The target was a bacterial DUF2237 domain-containing protein.

Target sequence: MEKEAAVNVMGGALAACSNDPKTGFFRDGHCNTCAEDHGSHTVCAIMTVEFLAYSKYVGNDLSTPLPAFFFPGLKAGDRWCLCATRFLQAAEEGCGPGVDLEATHRRALEVVPIKVLQAHAAPAST

Starting minibinder sequence: QKYKDEDSLSNRLQIMLYAFDVLIDKGKLDEKSAKDVYESMVKLIKENEDLIKNTSFGEDFLKRAKENYEKVLEIIKKKQ

Co-folded model of the target and the binder:
């Protein structure tokens, strides 16, 4: 599987999303993507309590621990390369998580309008 | 478990693949644990084949699961 060019939604170099928890379709800490990334794991989302509850309700449970897979469950503040359609779904219901624009791959724009991503943009990391 | 859409299934399979990285990085190199993760992924894909049968989704994840499982086995052999 060949990665798309690592460019964020602002035209800059794709920043790291998270190495703890490690995330991304390629499990490389970046929201890199390829043609075979059927879920478009391109939005670097910043988890909120509200989004995690919504996501669990609609069948994309990210918060329940999976000890057999060493997955502790995501918590508010954790960063995750979220499927672009799952981000849009939540945003349309008023439950969208925060977004790290520098770590969000430009292919997210095939699904999510730039203005929607910008409306959820988190402040630059401190 | 049955999923209603490909995105949710994809996310769960990605979480399962992450387990192989933890086995390697955390020094938990254990053949049974790696086999259990691999077999769990195969089972989940099979349980959801109606959802994904018209795409390369299942084949792509099975290939990734097998490659990661074999990587763990190879590392274990090198430590012997």
């Amino acid at each position: 599987m060949e990665k798309e060019a690592a460019v964020n939604v602002m035209g800059g170099a794709l920043a790291a999303c998270s190495n703890d928890p490690k995330t991304g379709f390629f499990r490389d800490g970046h929201c890199n993507t390829c043609a075979e990334d059927h879920g478009s794991h391109t939005v670097c989302a910043i988890m909120t309590v509200e989004f995690l509850a919504y996501s669990k309700y609609v069948g994309n449970d990210l918060s329940t621990p999976l000890p057999a897979f060493f997955f502790p469950g995501l918590k508010a503040g954790d960063r995750w390369c979220l499927c672009a359609t799952r981000f849009l779904q939540a945003a349309e219901e008023g439950c969208g998580p925060g977004v790290d624009l520098e770590a969000t791959h430009r292919r997210a724009l095939e699904v999510v309008p730039i203005k929607v991503l910008q409306a959820h943009a988190a402040p630059a990391s401190t | 478990q049955k999923y209603k859409d490909e995105d949710s299934l994809s996310n769960r399979l990605q979480i399962m693949l992450y387990a192989f990285d933890v086995l390697i990085d955390k020094g938990k190199l254990d053949e049974k644990s790696a086999k259990d993760v691999y077999e769990s992924m195969v089972k989940l894909i099979k349980e959801n084949e109606d959802l994904i049968k018209n795409t390369s989704f299942g084949e792509d994840f099975l290939k990734r699961a097998k490659e990661n499982y074999e990587k763990v086995l190879e590392i274990i052999k090198k430590k012997q």

The structures and binding effects described here all came from computational prediction, and none was measured.

The first mutant, Q14E with K79A, was a poorer predicted binder than the starting design, which remained the current lead. Gln14, in the binder's first helix, had packed against target Phe25. Glu14 instead lay against target His41 and made a salt bridge and a backbone hydrogen bond with target Arg27. These may not have repaid the cost of drawing a carboxylate out of water. Binder position 79, in the third helix, had no lasting target contact before or after, although its effect was not isolated.

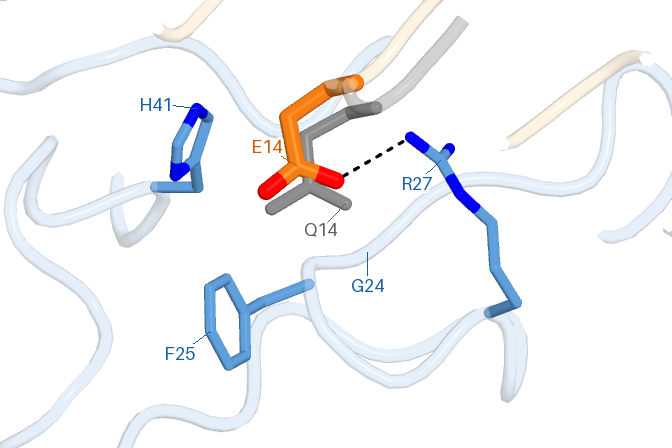
Q14E is shown with the old side chain in gray, the new one in orange, and target Gly24, Phe25, Arg27 and His41 in blue. Here and below, any dashes link polar atoms that lie close in one sampled model; some don't hold up in repeat predictions, and the text doesn't count them.

Combining Y18W and A19M was predicted to destabilize the complex greatly. In the binder's first helix, Tyr18 had rested on target Arg27, and Ala19 on target Phe69 and Phe70. The mutant could not be placed reliably on the target, so its contacts were unknown. Both substitutions added bulk, and either might have kept the helix from seating.

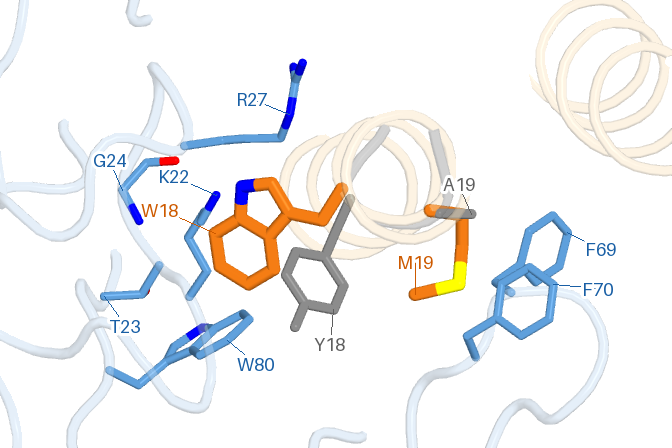
Y18W and A19M are overlaid on the earlier design's pose, near target Lys22, Arg27, Phe69, Phe70 and Trp80.

S56E with F57H gave a much poorer predicted binder. In the binder's third helix, Phe57 had packed against target His38, which Ser56 only grazed. No dependable binding geometry emerged for the mutant, leaving it unclear whether the added charge or the smaller, more polar ring was responsible.

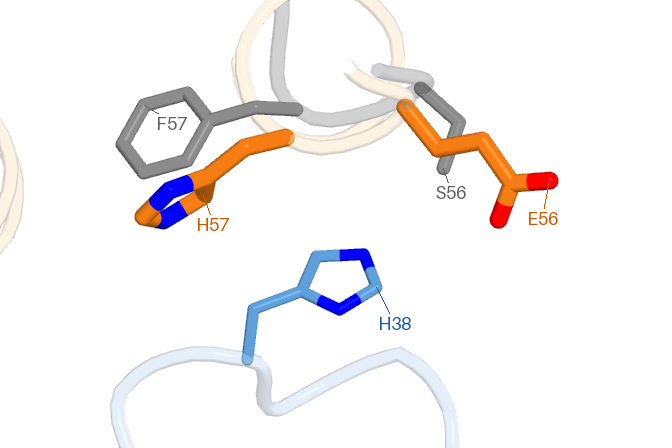
F57H and S56E are shown beside target His38.

The single substitution I15V was predicted to destabilize the complex severely. Ile15, in the binder's first helix, had reached target Phe71 and Trp80, whereas Val15 retained only Phe71. Valine keeps the branching of isoleucine but is shorter by a methylene group, so the size of the penalty suggested that this hydrophobic site needed to be closely filled.

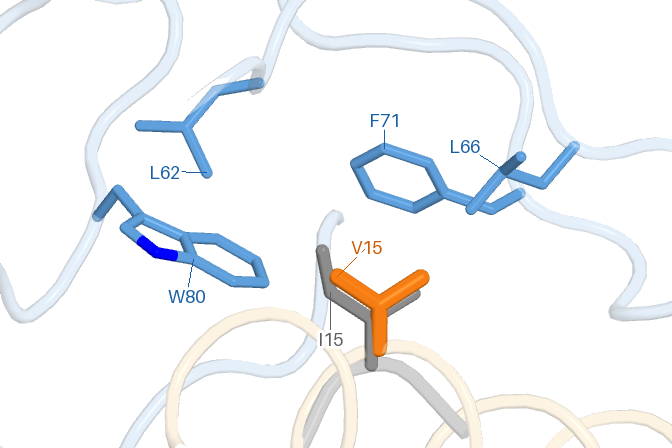
I15V is shown among target Leu62, Leu66, Phe71 and Trp80.

L23M produced a better predicted binder and became the current lead. Both leucine and methionine packed against target Phe70 from the far end of the binder's first helix, but the flexible, unbranched methionine may have fitted the ring more comfortably. Elsewhere, binder Tyr18 gained contact with target Pro72, and binder Lys28 with target Phe70. Binder Ala19 lost its own contact with that ring, and binder Asp7 lost a hydrogen bond to target Thr85.

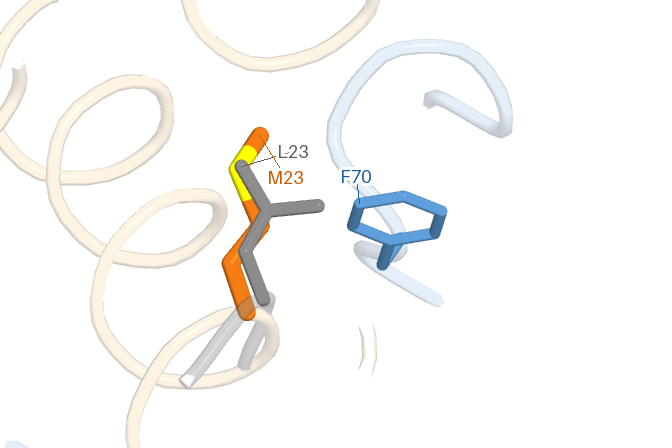
L23M is shown next to target Phe70.

Made on this new background, M16Y with D25Q was predicted to destabilize the complex. Both sites lay in the binder's first helix. Tyr16 met target Phe69 as Met16 had, but Gln25 only brushed target Lys22, with which Asp25 had formed a salt bridge. Binder Arg12 also came away from target Leu66. Loss of the charge pair was a plausible cause, though the bulkier tyrosine could have contributed.

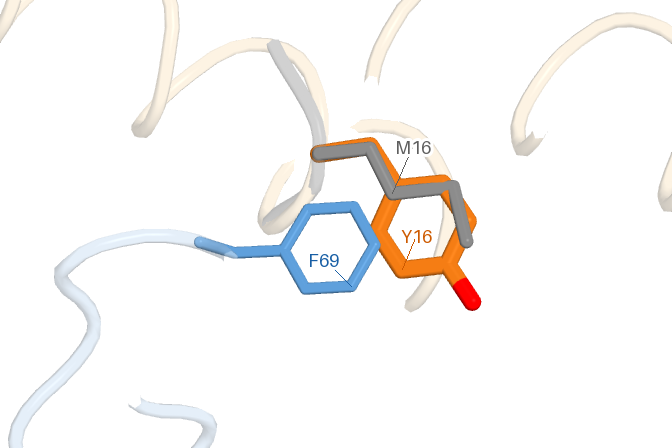
M16Y is shown against target Phe69.

D25E left predicted binding essentially unchanged and was not retained. Binder Glu25 preserved the salt bridge to target Lys22. The site evidently tolerated a longer acidic side chain, perhaps because the flexible lysine could adjust to meet it.

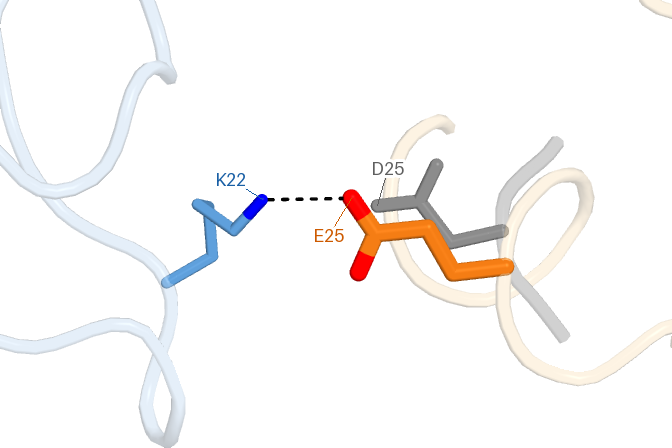
D25E is shown with target Lys22.

The mutant carrying I15T and S40V was a far poorer predicted binder. Binder Thr15 still touched target Phe71, and Val40, in the second helix, kept the serine's contact with target Phe69. Binder Ala19 even gained a hydrogen bond between its backbone and that of Phe69. The contacts alone did not explain the decline, but the earlier valine result suggested that a short, polar threonine was ill suited to position 15.

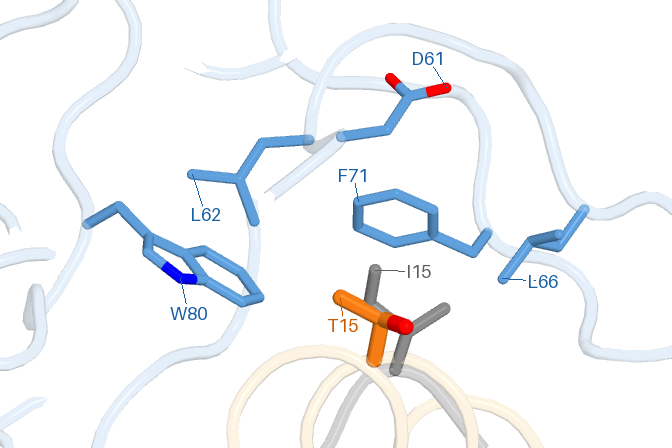
I15T is shown among target Asp61, Leu62, Leu66, Phe71 and Trp80.

With I15M, the design became a poorer predicted binder. Binder Met15 kept the contact with target Phe71 and extended to target Leu62 and Leu66, yet this wider reach brought no benefit. The penalty was milder than that for valine, which suggested that hydrophobic volume met part of the site's requirement and the branched shape of isoleucine supplied the rest.

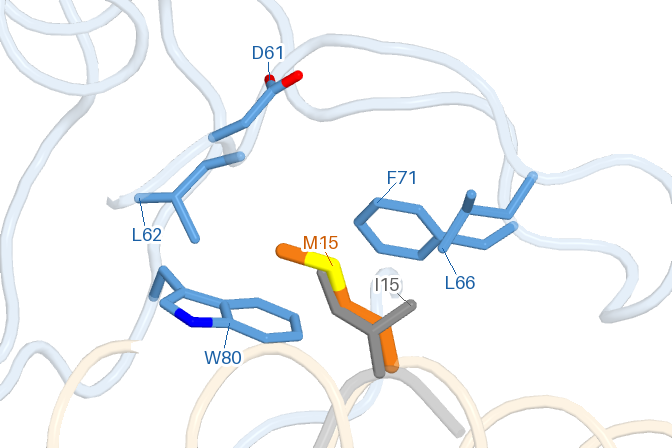
I15M is shown with target Asp61, Leu62, Leu66, Phe71 and Trp80.

Together, E6L and F57M were predicted to stabilize the complex, and both joined L23M in the current lead. Binder Phe57 had by then only a glancing contact with target His38, whereas Met57 packed against it. Binder Thr55 also settled onto His38, and binder Asp21 onto target Lys22. Position 6, in the binder's first helix, made no persistent target contact as either residue. A closer fit around the histidine was the likelier explanation, but neither substitution was tested alone.

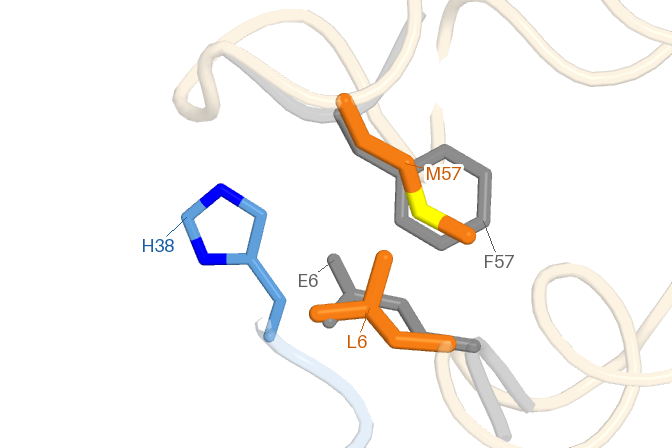
F57M and E6L are shown with target His38.

Next, N11T with Q14V yielded a better predicted binder, and both first-helix substitutions were carried forward. Binder Asn11 had hydrogen-bonded to target Asn60 and Trp80, while Thr11 only skimmed target His41, Asn60, Leu62 and Cys83. Binder Gln14 had contacted target Phe25 and His41 and hydrogen-bonded to target Arg27, while Val14 simply packed against Arg27. Interfacial amides must give up bonds to water, so compact replacements may have cost less to bury. Their separate contributions were unknown.

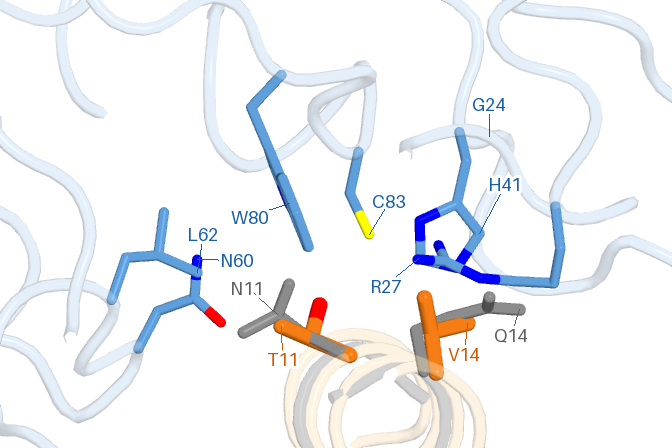
Q14V and N11T are shown near target Arg27, His41, Asn60, Leu62, Trp80 and Cys83.

T11Y with R64F was predicted to destabilize the complex strongly. Binder Tyr11 pressed against target His41, Asn60, Leu62, Trp80, Leu82 and Cys83. Despite gains elsewhere, binder Ser10 lost its hydrogen bond to target His41, binder Ile15 left target Trp80, and binder Val14 shifted from target Arg27 to Phe25, as though the large ring had displaced the helix. In the binder's third helix, Phe64 kept the arginine's packing against target Met1 and Phe25 but lost its hydrogen bond to the Phe25 backbone. Either change could have been costly.

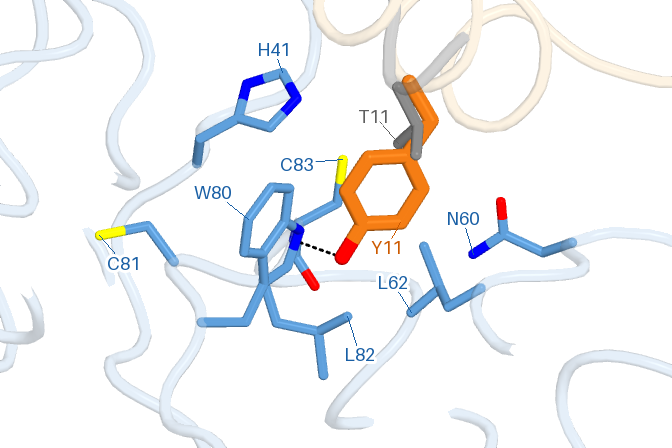
T11Y is shown among target His41, Asn60, Leu62, Trp80, Leu82 and Cys83.

V37W alone made a much poorer predicted binder. Val37, in the binder's second helix, had touched target Phe69. Tryptophan kept that contact, reached target Phe70 and hydrogen-bonded to the backbone of target Ala68. Along the first helix, however, binder Ser10, Val14 and Tyr18 lost their respective contacts with target His41, Arg27 and Pro72, with Val14 moving to target Phe25. The local gains appeared to come at the expense of the overall fit.

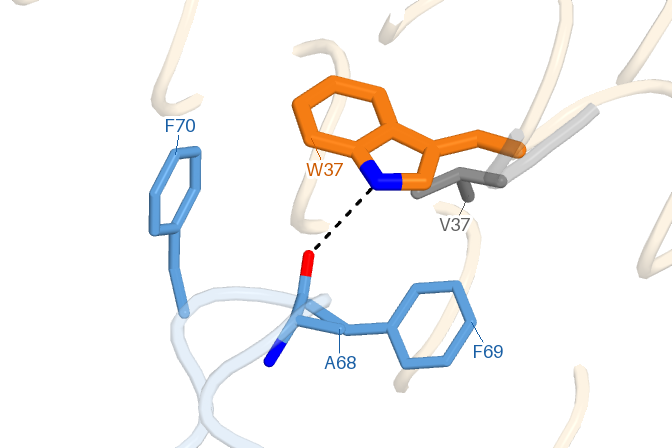
V37W is shown beside target Ala68, Phe69 and Phe70.

Pairing D5K with V22F made little difference to predicted binding, so the current lead stood. Asp5, in the loop before the binder's first helix, had formed a salt bridge with target Arg86. Lys5 scarcely met that arginine, but binder Asp7 formed a salt bridge to it instead, possibly compensating. In the first helix, Phe22 packed against target Phe70 as Val22 had. The substitutions may each have been neutral or may have offset one another.

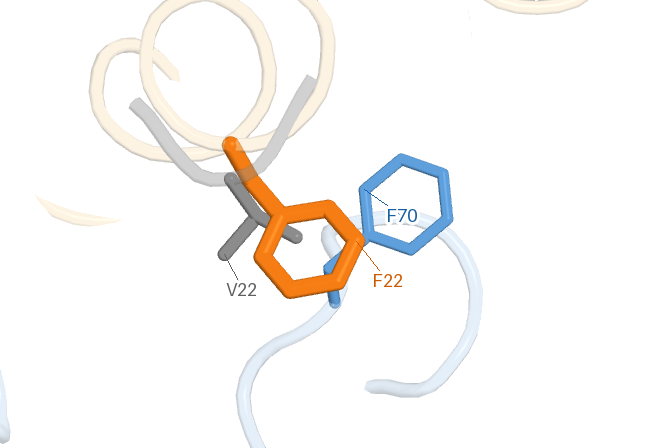
V22F is shown next to target Phe70.

V14E with S40D was predicted to destabilize the complex. Binder Glu14 exchanged the valine's contact with target Arg27 for packing and a hydrogen bond with target His41, but sat near the like charge of target Asp37. Binder Asp40 largely lost the serine's contact with target Phe69. Binder Asp7, Ile15 and Leu17 also separated from target Cys83, Trp80 and Arg27, respectively. Both mutants containing Glu14 had thus fared worse, suggesting that an acid was costly there, although each carried another substitution.

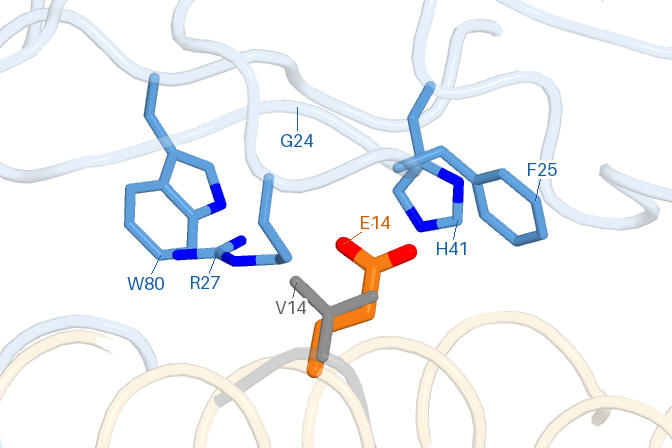
V14E is shown among target Gly24, Phe25, Arg27, His41 and Trp80.

The combination of A19K and K26E, both in the first helix, was a far poorer predicted binder. Binder Ala19 had lain against target Phe69, while binder Lys26 had no stable partner on the target. The mutant's placement was too uncertain to assign contacts. As with the earlier methionine, a long side chain at position 19 may have lacked room, and lysine also brought charge to a hydrophobic surface.

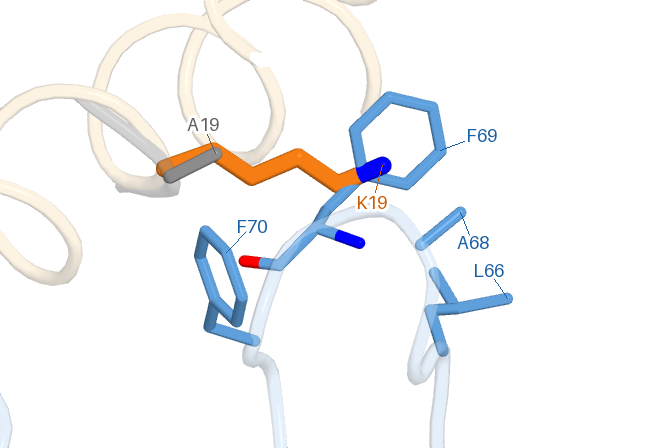
A19K is overlaid on the earlier design's pose, near target Leu66, Ala68, Phe69 and Phe70.

Y18W with M23E was predicted to destabilize the complex by a wide margin. In the current lead, binder Tyr18 nestled among target Pro21, Phe70, Phe71 and Pro72, and binder Met23 rested on Phe70. As with the earlier mutant containing Trp18, no trustworthy bound arrangement was found. The indole may have been too large, but putting a carboxylate beside the target's Phe70 ring could also have been responsible.

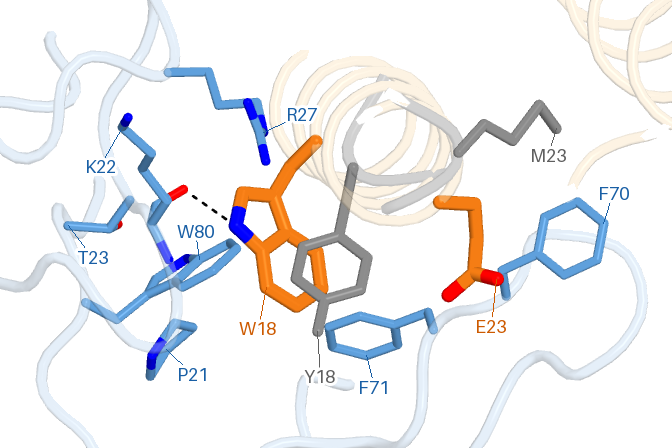
Y18W and M23E are shown with target Pro21, Lys22, Arg27, Phe70, Phe71 and Trp80.

D60T had no appreciable effect on predicted stability and was not adopted. Asp60, in the binder's third helix, had packed against target Met1 and Glu36. Thr60 made only light contact with these and target Phe25, while binder Thr11 gained packing against target Asn60. The aspartate's contacts therefore seemed to contribute little on balance.

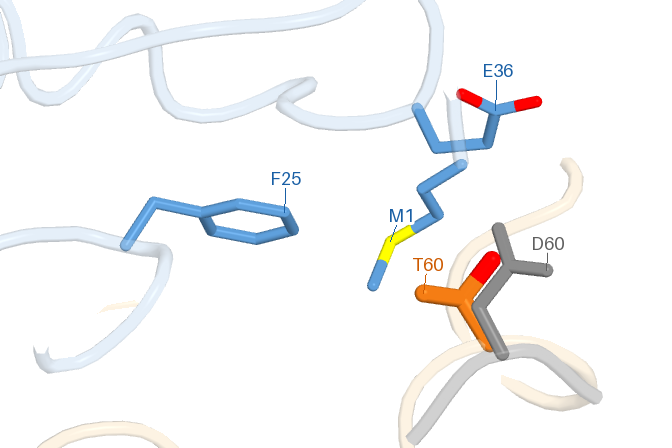
D60T is shown near target Met1, Phe25 and Glu36.

T11D with A19G gave a poorer predicted binder. Binder Asp11 replaced the threonine's light contacts with hydrogen bonds to target His41 and Asn60 and packing against the latter. Binder Gly19 traded the alanine's packing against target Phe69 for a hydrogen bond between backbones. Meanwhile, binder Ile15 lost target Trp80, and binder Leu17 lost target Arg27. Burial of a charge, or the weak helix-forming tendency of glycine, may have outweighed the new bonds.

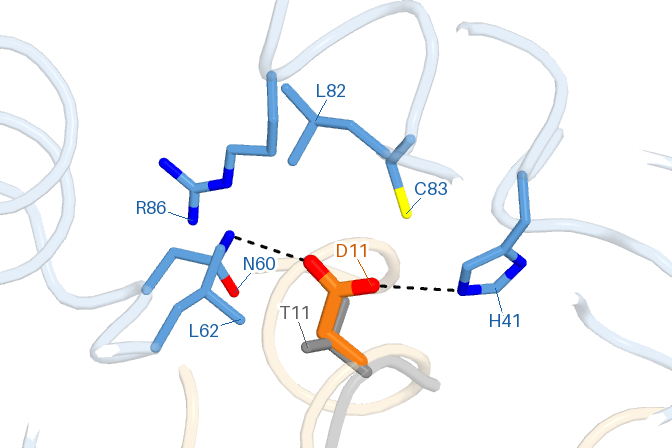
T11D is shown among target His41, Asn60, Leu62, Leu82, Cys83 and Arg86.

The best design overall carried E6L, N11T, Q14V, L23M and F57M. It was a far better predicted binder than the starting design, and its interface was modelled with confidence.

Final sequence: QKYKDLDSLSTRLVIMLYAFDVMIDKGKLDEKSAKDVYESMVKLIKENEDLIKNTSMGEDFLKRAKENYEKVLEIIKKKQ

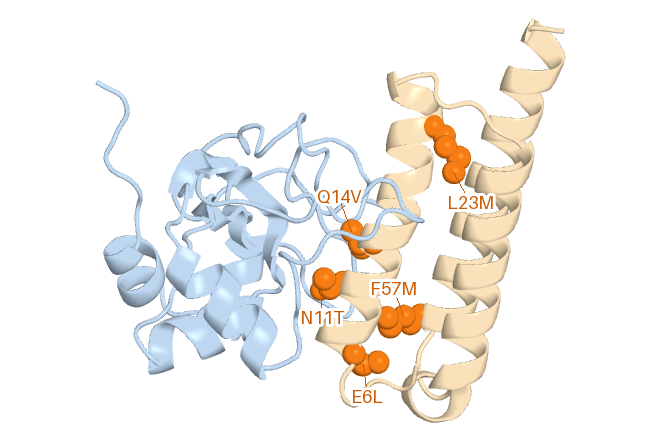
The whole final complex is shown with the target in pale blue, the binder in pale orange, and the side chains that differ from the start as orange spheres.

The predictions favored a binder whose first helix laid closely fitting hydrophobic side chains against target Phe69, Phe70, Phe71 and Trp80. The clearest preferences, each isolated by single substitutions, were for isoleucine over valine or methionine at binder position 15 and for methionine over leucine at 23. Paired substitutions gave less direct support to Tyr18, a small Ala19, compact uncharged residues at 11 and 14, and Met57 against target His38. Around this core, binder Asp5, Asp21 and Asp25 formed salt bridges with target Arg86, Arg27 and Lys22, respectively, with glutamate serving about as well at 25. Binder Val37 and Ser40 flanked target Phe69, while binder Phe61 and Arg64 met target Phe25.

The predictions disfavored shortening binder residue 15 or placing tryptophan at 37. Less directly, they argued against bulky replacements at 11, 18 and 19, glycine at 19, and acids at 11, 14, 23 and 40. New hydrogen bonds and broader local packing often accompanied poorer predicted binding, and the safer course was to preserve the fit of the first helix as a whole.